# Fitting a nanobody to a CdiI immunity protein

A tyrosine sits on a strand of the target, with acidic residues close by on either side. Together with a stretch bearing two tryptophans, it marks the site that this 118-residue nanobody was designed against. The target is a CdiI immunity protein domain-containing protein from Paraburkholderia.

Target sequence: MKMKESSVSVTSDSGHSQTLRLSGLLSEWLFATGFWSEVNATCGTMFDQYEEDLADTEVLIVIAQKIDQKIQGLRDVTTPTVEFVHGWAVDWTPLKATAKTEAFLGELMTLRNFLQEAVLKQASADLSL

Starting nanobody: EVQLQASGGGLVQPGGSLRLSCAASGIIFSKARMSWYRQAPGKQREVVATITSDGRTKYQDSVEGRFTISRDMAKNTVYLQMNSLKPEDTAVYFCNALDILRRGLEYWGQGTQVTVSS

Predicted structure:
């Protein structure tokens, strides 16, 4: 089964929309490491996997800050790969994934910059997780 | 393995009420999105109501205000209370579970017939 790719979509006042898609690996890693649970605890939001929700500018500020924390965490680790469990098979066998640390860093920096631009424009974003 | 046992259907007059039940096993219920779908003859199956793993509810426009989805976490059971039933509600109703822990795999119950007729 193919991993779902999360996306973040910002629509401007003119109706133009910009969408950033996360790789399936990064999308699952953020859930596996509790990223969205931490956002929810801080913001009182209810973001969850396989759901679609709106994040206002104040929430995007928090998301960007927590993305910075993930970036720093990956930079502090000396291993070239990240290994994690992203779910379970029908028989409850763990589904393991491996990603390159530098690939995650690149994606996270792209996401952080995308969110910072949305915050500067005081935009809201549609999250498909 | 995963089993969804739906019950509570039947024949009822317009304006009447029915309560559907769906008992689930083989999933972690607190990490499942539960939905009721229905399929009328000759039509595609459509979502009627959904309750998310954290308890948010969503409804199809045509049933909002008349139907209520709820769940009992101790019994691993989801319910659909159907009030003010209309002939157009006639369909086979299916329970659906989306298993968040198992990468969004979906499971379906057999279905229970609801018939609204004079």
């Amino acid at each position: 089964m193919k991993m779902k790719e999360s996306s973040v979509s910002v629509t401007s006042d003119s109706g133009h929309s910009q969408t950033l898609r996360l790789s399936g690996l990064l999308s699952e890693w953020l859930f596996a490491t509790g990223f969205w649970s931490e956002v929810n605890a801080t913001c009182g939001t209810m973001f969850d996997q396989y759901e679609e929700d709106l994040a206002d500018t104040e929430v995007l500020i928090v998301i960007a800050q927590k993305i910075d924390q993930k970036i720093q965490g990956l930079r502090d680790v000396t291993t070239p790969t990240v290994e994690f469990v992203h779910g379970w098979a029908v028989d409850w066998t763990p589904l393991k994934a491996t990603a390159k640390t530098e690939a995650f860093l690149g994606e996270l920096m792209t996401l952080r910059n995308f969110l910072q631009e949305a915050v500067l424009k005081q935009a809201s974003a549609d999250l498909s997780l | 393995e995963v089993q969804l046992q739906a019950s509570g259907g039947g024949l009822v007059q317009p304006g009447g009420s029915l309560r559907l039940s769906c008992a689930a096993s083989g999933i972690i219920f607190s990490k499942a999105r539960m939905s009721w779908y229905r399929q009328a003859p000759g039509k595609q199956r459509e979502v009627v109501a959904t309750i998310t793993s954290d308890g948010r509810t969503k409804y199809q426009d045509s049933v909002e205000g008349r139907f209520t989805i709820s769940r009992d976490m101790a019994k691993n059971t989801v319910y659909l209370q159907m009030n003010s039933l209309k002939p157009e509600d006639t369909a086979v109703y299916f329970c659906n579970a989306l298993d968040i822990l198992r990468r969004g795999l979906e499971y379906w119950g057999q279905g229970t017939q609801v018939t609204v007729s004079s």

All structures and binding changes here came from computer prediction, and none was measured in a lab. Numbering runs sequentially along each chain and does not follow an antibody scheme. A script chose the edits, and each mutant was compared with the baseline, meaning the best design up to that point.

## CDR3, from the tryptophans to the tyrosine

R102W replaced a CDR3 arginine that lay against the target's W88, A89, V90 and W92 and hydrogen-bonded to the V90 backbone. Due to this edit, the predicted interaction was undermined. The mutant could not be placed reliably, so its contacts are unknown, but a rigid ring may be unable to follow this surface as a flexible arginine can.

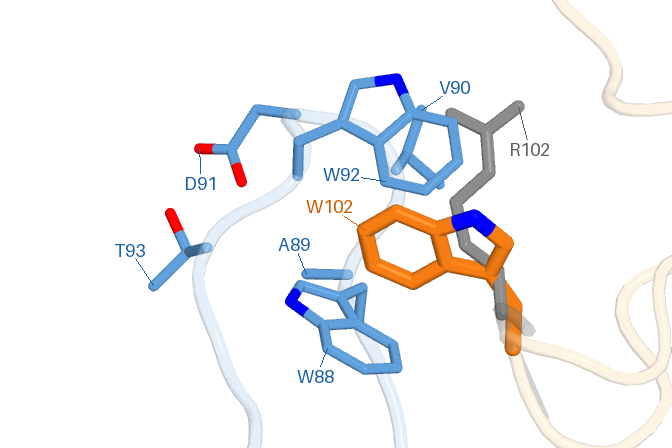
R102W laid onto the earlier design's pose, with the old side chain in gray, the new one in orange and target residues W88 through T93 in blue. The close-ups each come from a single predicted structure, whose polar contacts are dashed; only those that persist from model to model count as bonds in the text.

I100K changed a CDR3 isoleucine that rested on the target's tyrosine, Y50. Relative to the baseline, the edit raised predicted affinity, and it was carried forward. The lysine still touched Y50, and it also lay against the target's E51 and formed salt bridges with D48 and E51. Lysine probably suits this spot because its carbon chain can cover a ring while its charged tip reaches the acids.

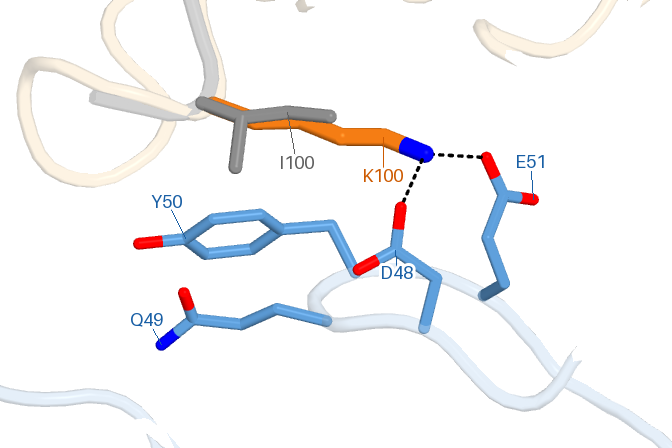
I100K beside target residues D48, Q49, Y50 and E51.

L98F altered another CDR3 residue in contact with the target's Y50. Here was the deal with this mutant: it was predicted to bind far worse. No dependable pose emerged, so crowding of the tyrosine by the larger ring is only a guess.

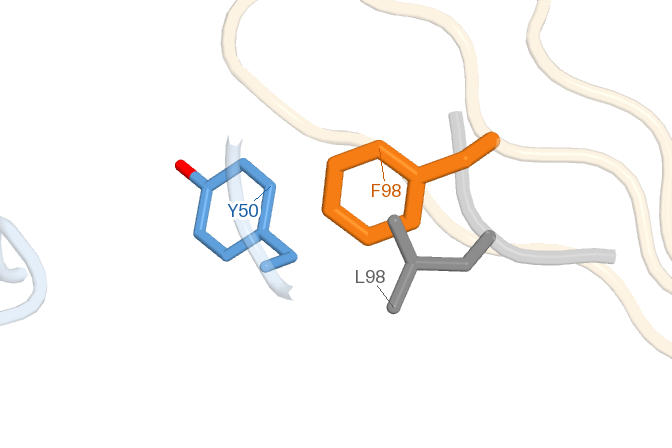
L98F beside target residue Y50.

G104N added a side chain to a CDR3 glycine whose backbone hydrogen-bonded to the target's Y50. The mutant was, by prediction, a far worse binder than the baseline. Its position on the target was uncertain. Glycine allows backbone shapes that other residues resist, and the loop may need that freedom.

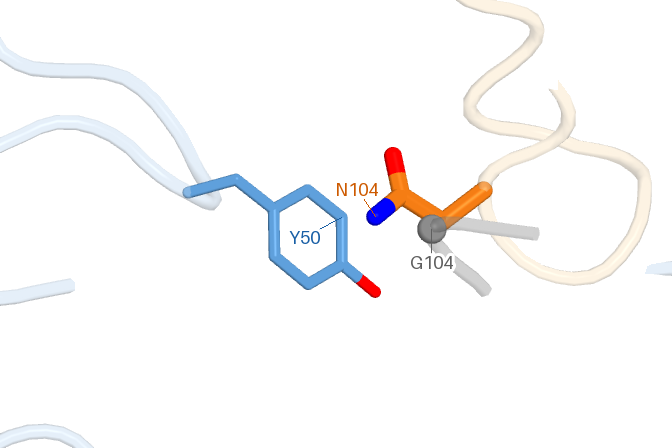
G104N beside target residue Y50.

## Around the acidic patch

S53N exchanged a CDR2 serine that hydrogen-bonded to the target's D48. Modeling suggested that the binder gained affinity, and the edit joined I100K in the baseline. Asparagine also bonded to D48, while the binder's D54 eased away from the target's M46. These contacts do not explain the gain.

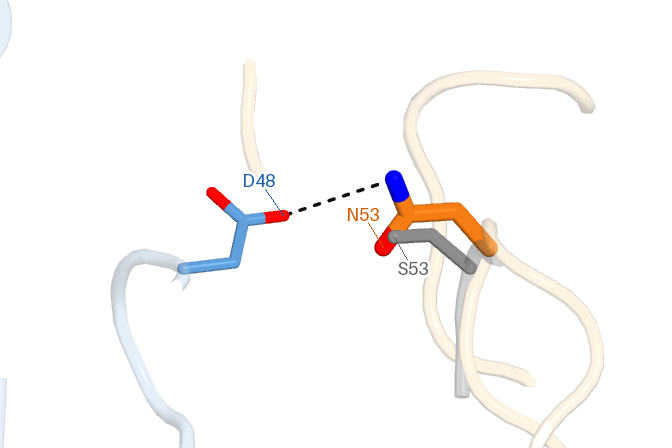
S53N beside target residue D48.

K100Q replaced the CDR3 lysine, which at this stage paired with the target's D48 and E51, leaned on Y50 and E51, and hydrogen-bonded to the Q49 backbone. Set against the baseline, the mutant's predicted binding was far inferior. There was no trustworthy pose to inspect. Glutamine is long and polar but neutral, which suggests that the positive charge was what mattered.

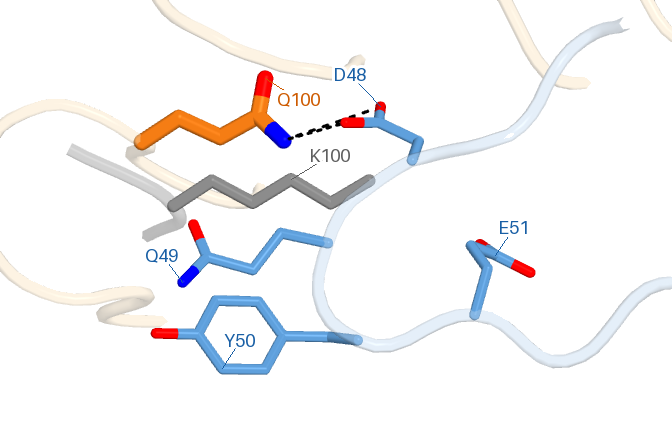
K100Q beside target residues D48, Q49, Y50 and E51.

D54L swapped a CDR2 aspartate that only grazed the target's M46. With this edit the modelled interaction was reinforced, and leucine stayed in the baseline. It settled against the target's M46 and D48. Elsewhere, the binder's R33 gained packing against the target's E51, while the binder's R56 lost a hydrogen bond to the M46 backbone. The likely benefits were a greasy partner for the methionine and less negative charge beside an acidic surface.

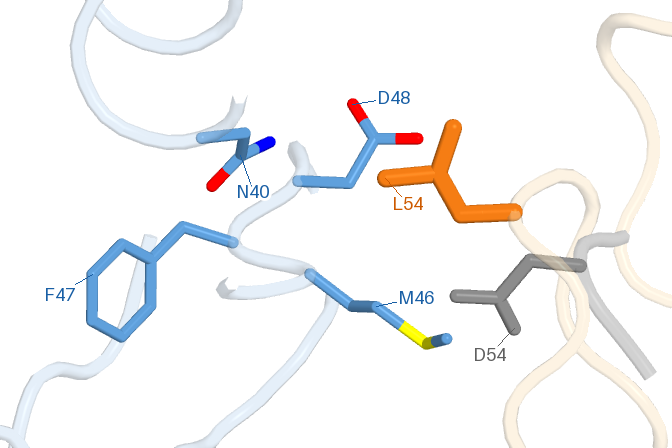
D54L beside target residues N40, M46, F47 and D48.

R33H changed a CDR1 arginine that lay along the target's E51, formed a salt bridge with it and hydrogen-bonded to the Y50 backbone. Compared with the baseline, the edit sharply lowered predicted affinity. Histidine managed only a hydrogen bond to E51. The binder's K58 picked up a salt bridge to that glutamate, but its K100 lost one, and its R103 lost a backbone hydrogen bond to the target's Y50. A shorter, mostly neutral side chain apparently could not hold this network together.

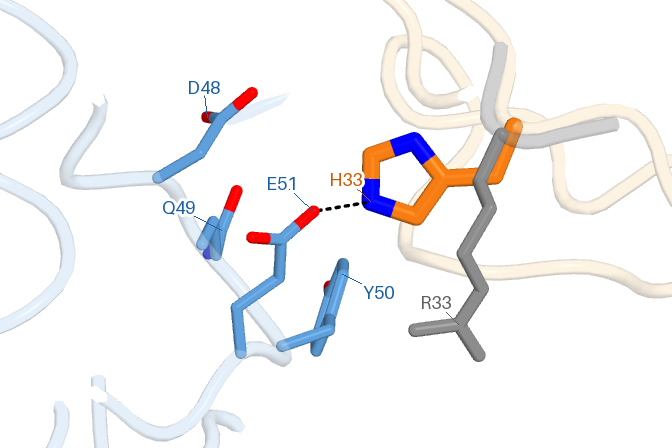
R33H beside target residues D48, Q49, Y50 and E51.

## Beside the target's Y50, E51 and D48

G104F returned to the CDR3 glycine, which by now only brushed the target's Y50. The verdict on this mutant was that it was expected to bind worse. Phenylalanine did pack against Y50, and the binder's R103 gained a salt bridge to the target's E28. However, R103 lost its backbone bond to Y50, and the binder's R33 and K100 no longer packed against the target's E51. The ring seems to have made its contact at the neighbors' expense.

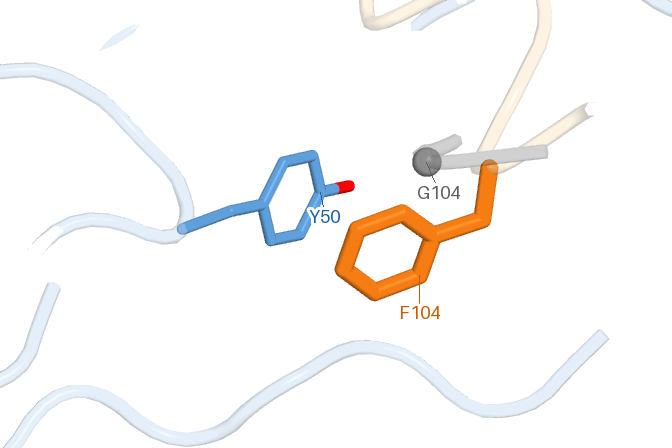
G104F beside target residue Y50.

T52H replaced a CDR2 threonine that sat against the target's E51. The mutant was a worse predicted binder than the baseline. Histidine kept that contact and added a hydrogen bond, but the binder's R33 lost its packing on the same glutamate. Perhaps the larger side chain competed with the arginine for room.

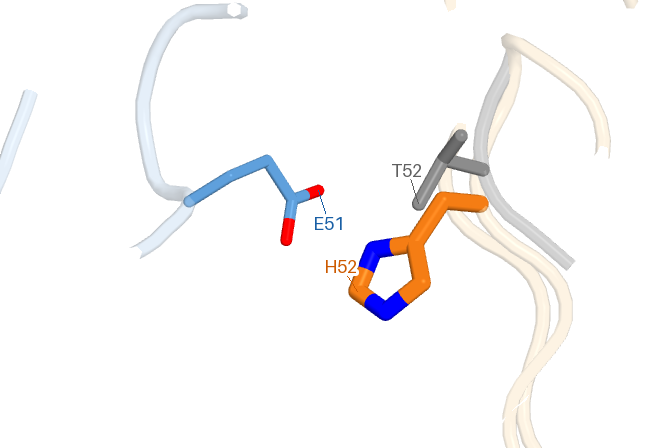
T52H beside target residue E51.

G104I put a branched side chain on the CDR3 glycine at the edge of the target's Y50. Modeling suggested that the binder lost affinity. Isoleucine touched Y50, but the binder's L98 lost its packing there, its R103 lost the backbone bond, and its K100 stopped packing on the target's E51. With polar, aromatic and aliphatic replacements all disfavored, glycine's small size or flexibility was the likely requirement.

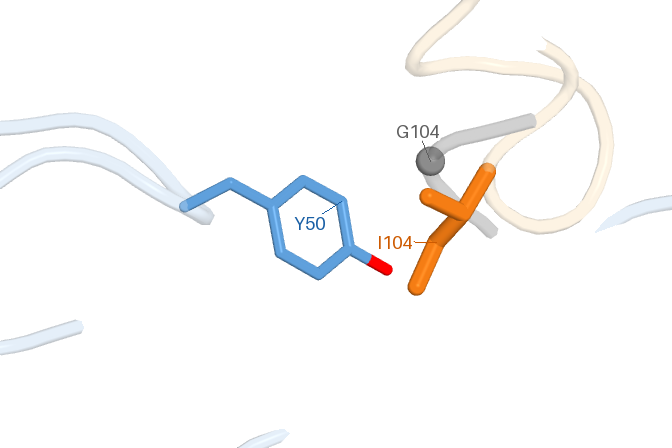
G104I beside target residue Y50.

N53V exchanged the CDR2 asparagine that hydrogen-bonded to the target's D48. Set against the baseline, the mutant's computed binding was about the same, and asparagine was retained. Valine hardly reached D48, and nearby contacts shifted. The binder's K58 gained a salt bridge to the target's E51 and its K100 gained packing on D48, while R33 and K100 lost packing on E51 and K100 lost its bond to the target's Q49. The hydrogen bond from binder position 53 therefore looked dispensable, possibly because other contacts compensated.

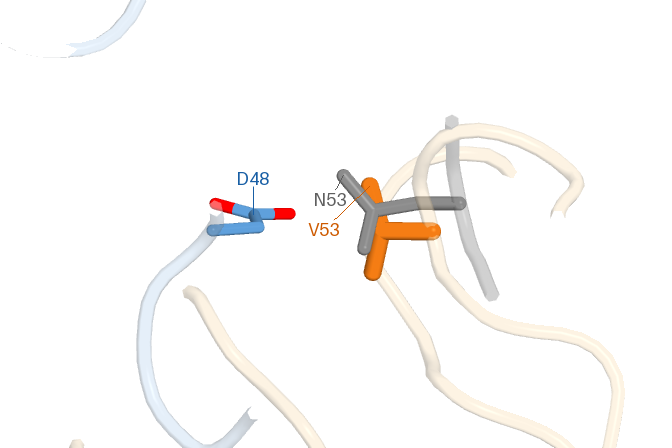
N53V beside target residue D48.

## Across the three binding loops

G26P changed a CDR1 glycine that made glancing contact with the target's W92. The edit weakened the predicted interaction. Proline had no lasting contact with the target, and the binder's K100 lost its packing on the target's E51. The contacts explain little here, though proline may have constrained CDR1.

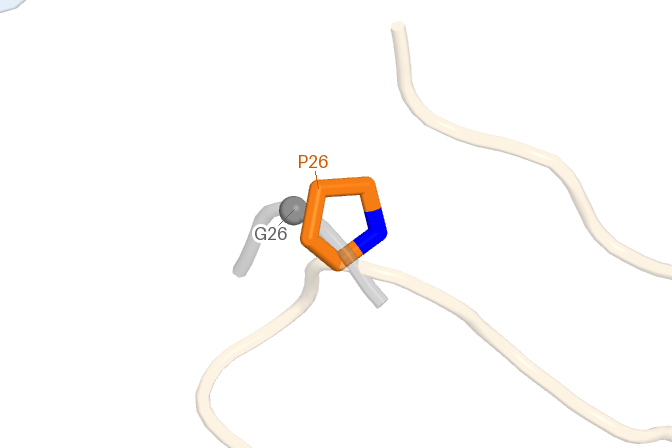
G26P, with no target residue close enough to be drawn.

L54P replaced the CDR2 leucine that covered the target's M46 and D48. Relative to the baseline, predicted affinity fell steeply. Proline scarcely touched M46, the binder's N53 lost its bond to D48, and the binder's R33 lost packing on the target's E51. Proline probably lacked leucine's reach and may also have bent the loop.

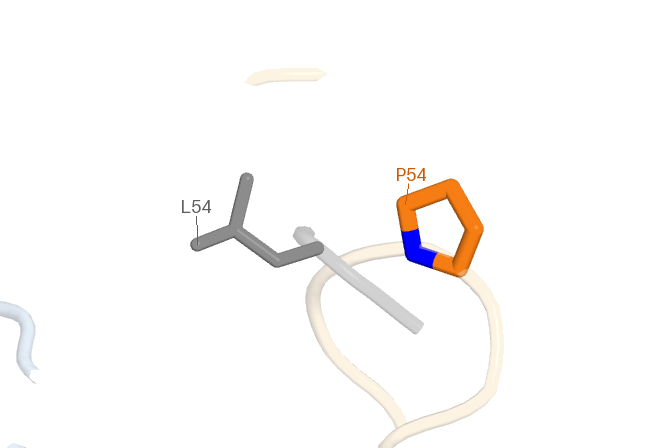
L54P with the old binder laid onto the new pose and no target residue close enough to be drawn.

R102N shortened the CDR3 arginine that spanned the target's W88, A89, V90 and W92 and bonded to the V90 backbone. Here was the upshot: the mutant was predicted to bind far worse. Asparagine found no stable contact. Next to it, the binder's L101 lost both its backbone pairing with the target's W88 and its packing on the two tryptophans. A new salt bridge from the binder's K58 to the target's E51 did not make up for this. Since tryptophan had also fared worse, arginine's combination of reach, flexibility and hydrogen bonding probably anchored this part of the loop.

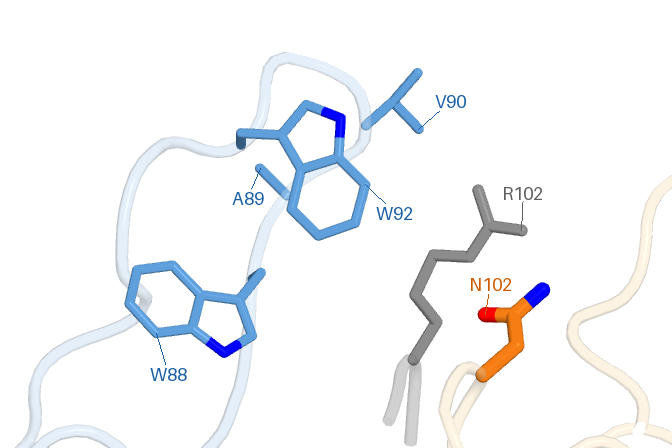
R102N beside target residues W88, A89, V90 and W92.

## The whole interface

The best design was I100K/S53N/D54L. It was predicted to bind far better than the starting nanobody, and its interface was modelled with confidence.

Final nanobody: EVQLQASGGGLVQPGGSLRLSCAASGIIFSKARMSWYRQAPGKQREVVATITNLGRTKYQDSVEGRFTISRDMAKNTVYLQMNSLKPEDTAVYFCNALDKLRRGLEYWGQGTQVTVSS

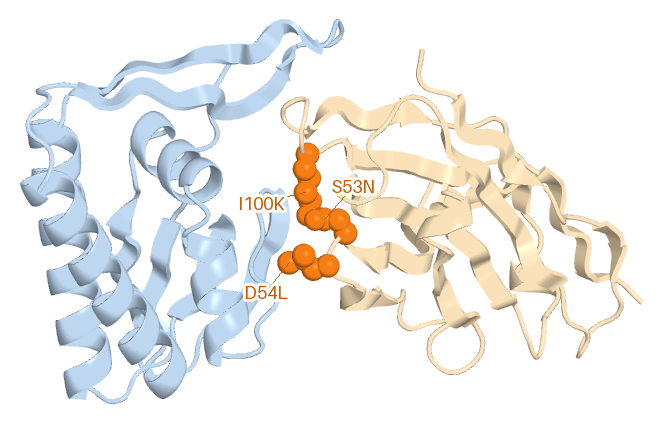
The final complex, with the target in pale blue, the binder in pale orange and the side chains changed by I100K/S53N/D54L as orange spheres.

The predictions favor long, positive side chains facing the target's acidic patch: lysine at binder position 100 to bridge D48 and E51, and arginine at 33 to hold E51 and the Y50 backbone. In CDR2, they prefer leucine at 54 against the target's M46, and threonine over histidine at 52. Position 53 is more forgiving, as asparagine improved on serine and valine did about as well as asparagine.

In CDR3, the predictions favor leucine at 98 and glycine at 104 beside the target's Y50. They also favor arginine at 102, which appears to keep the binder's L101 seated on the target's tryptophans. They argue against neutralizing binder positions 33, 100 or 102, adding bulk at 52, 98 or 104, and placing proline at 26 or 54. On this target, a new contact that displaces the existing ones around Y50 and E51 is generally predicted to be a poor trade.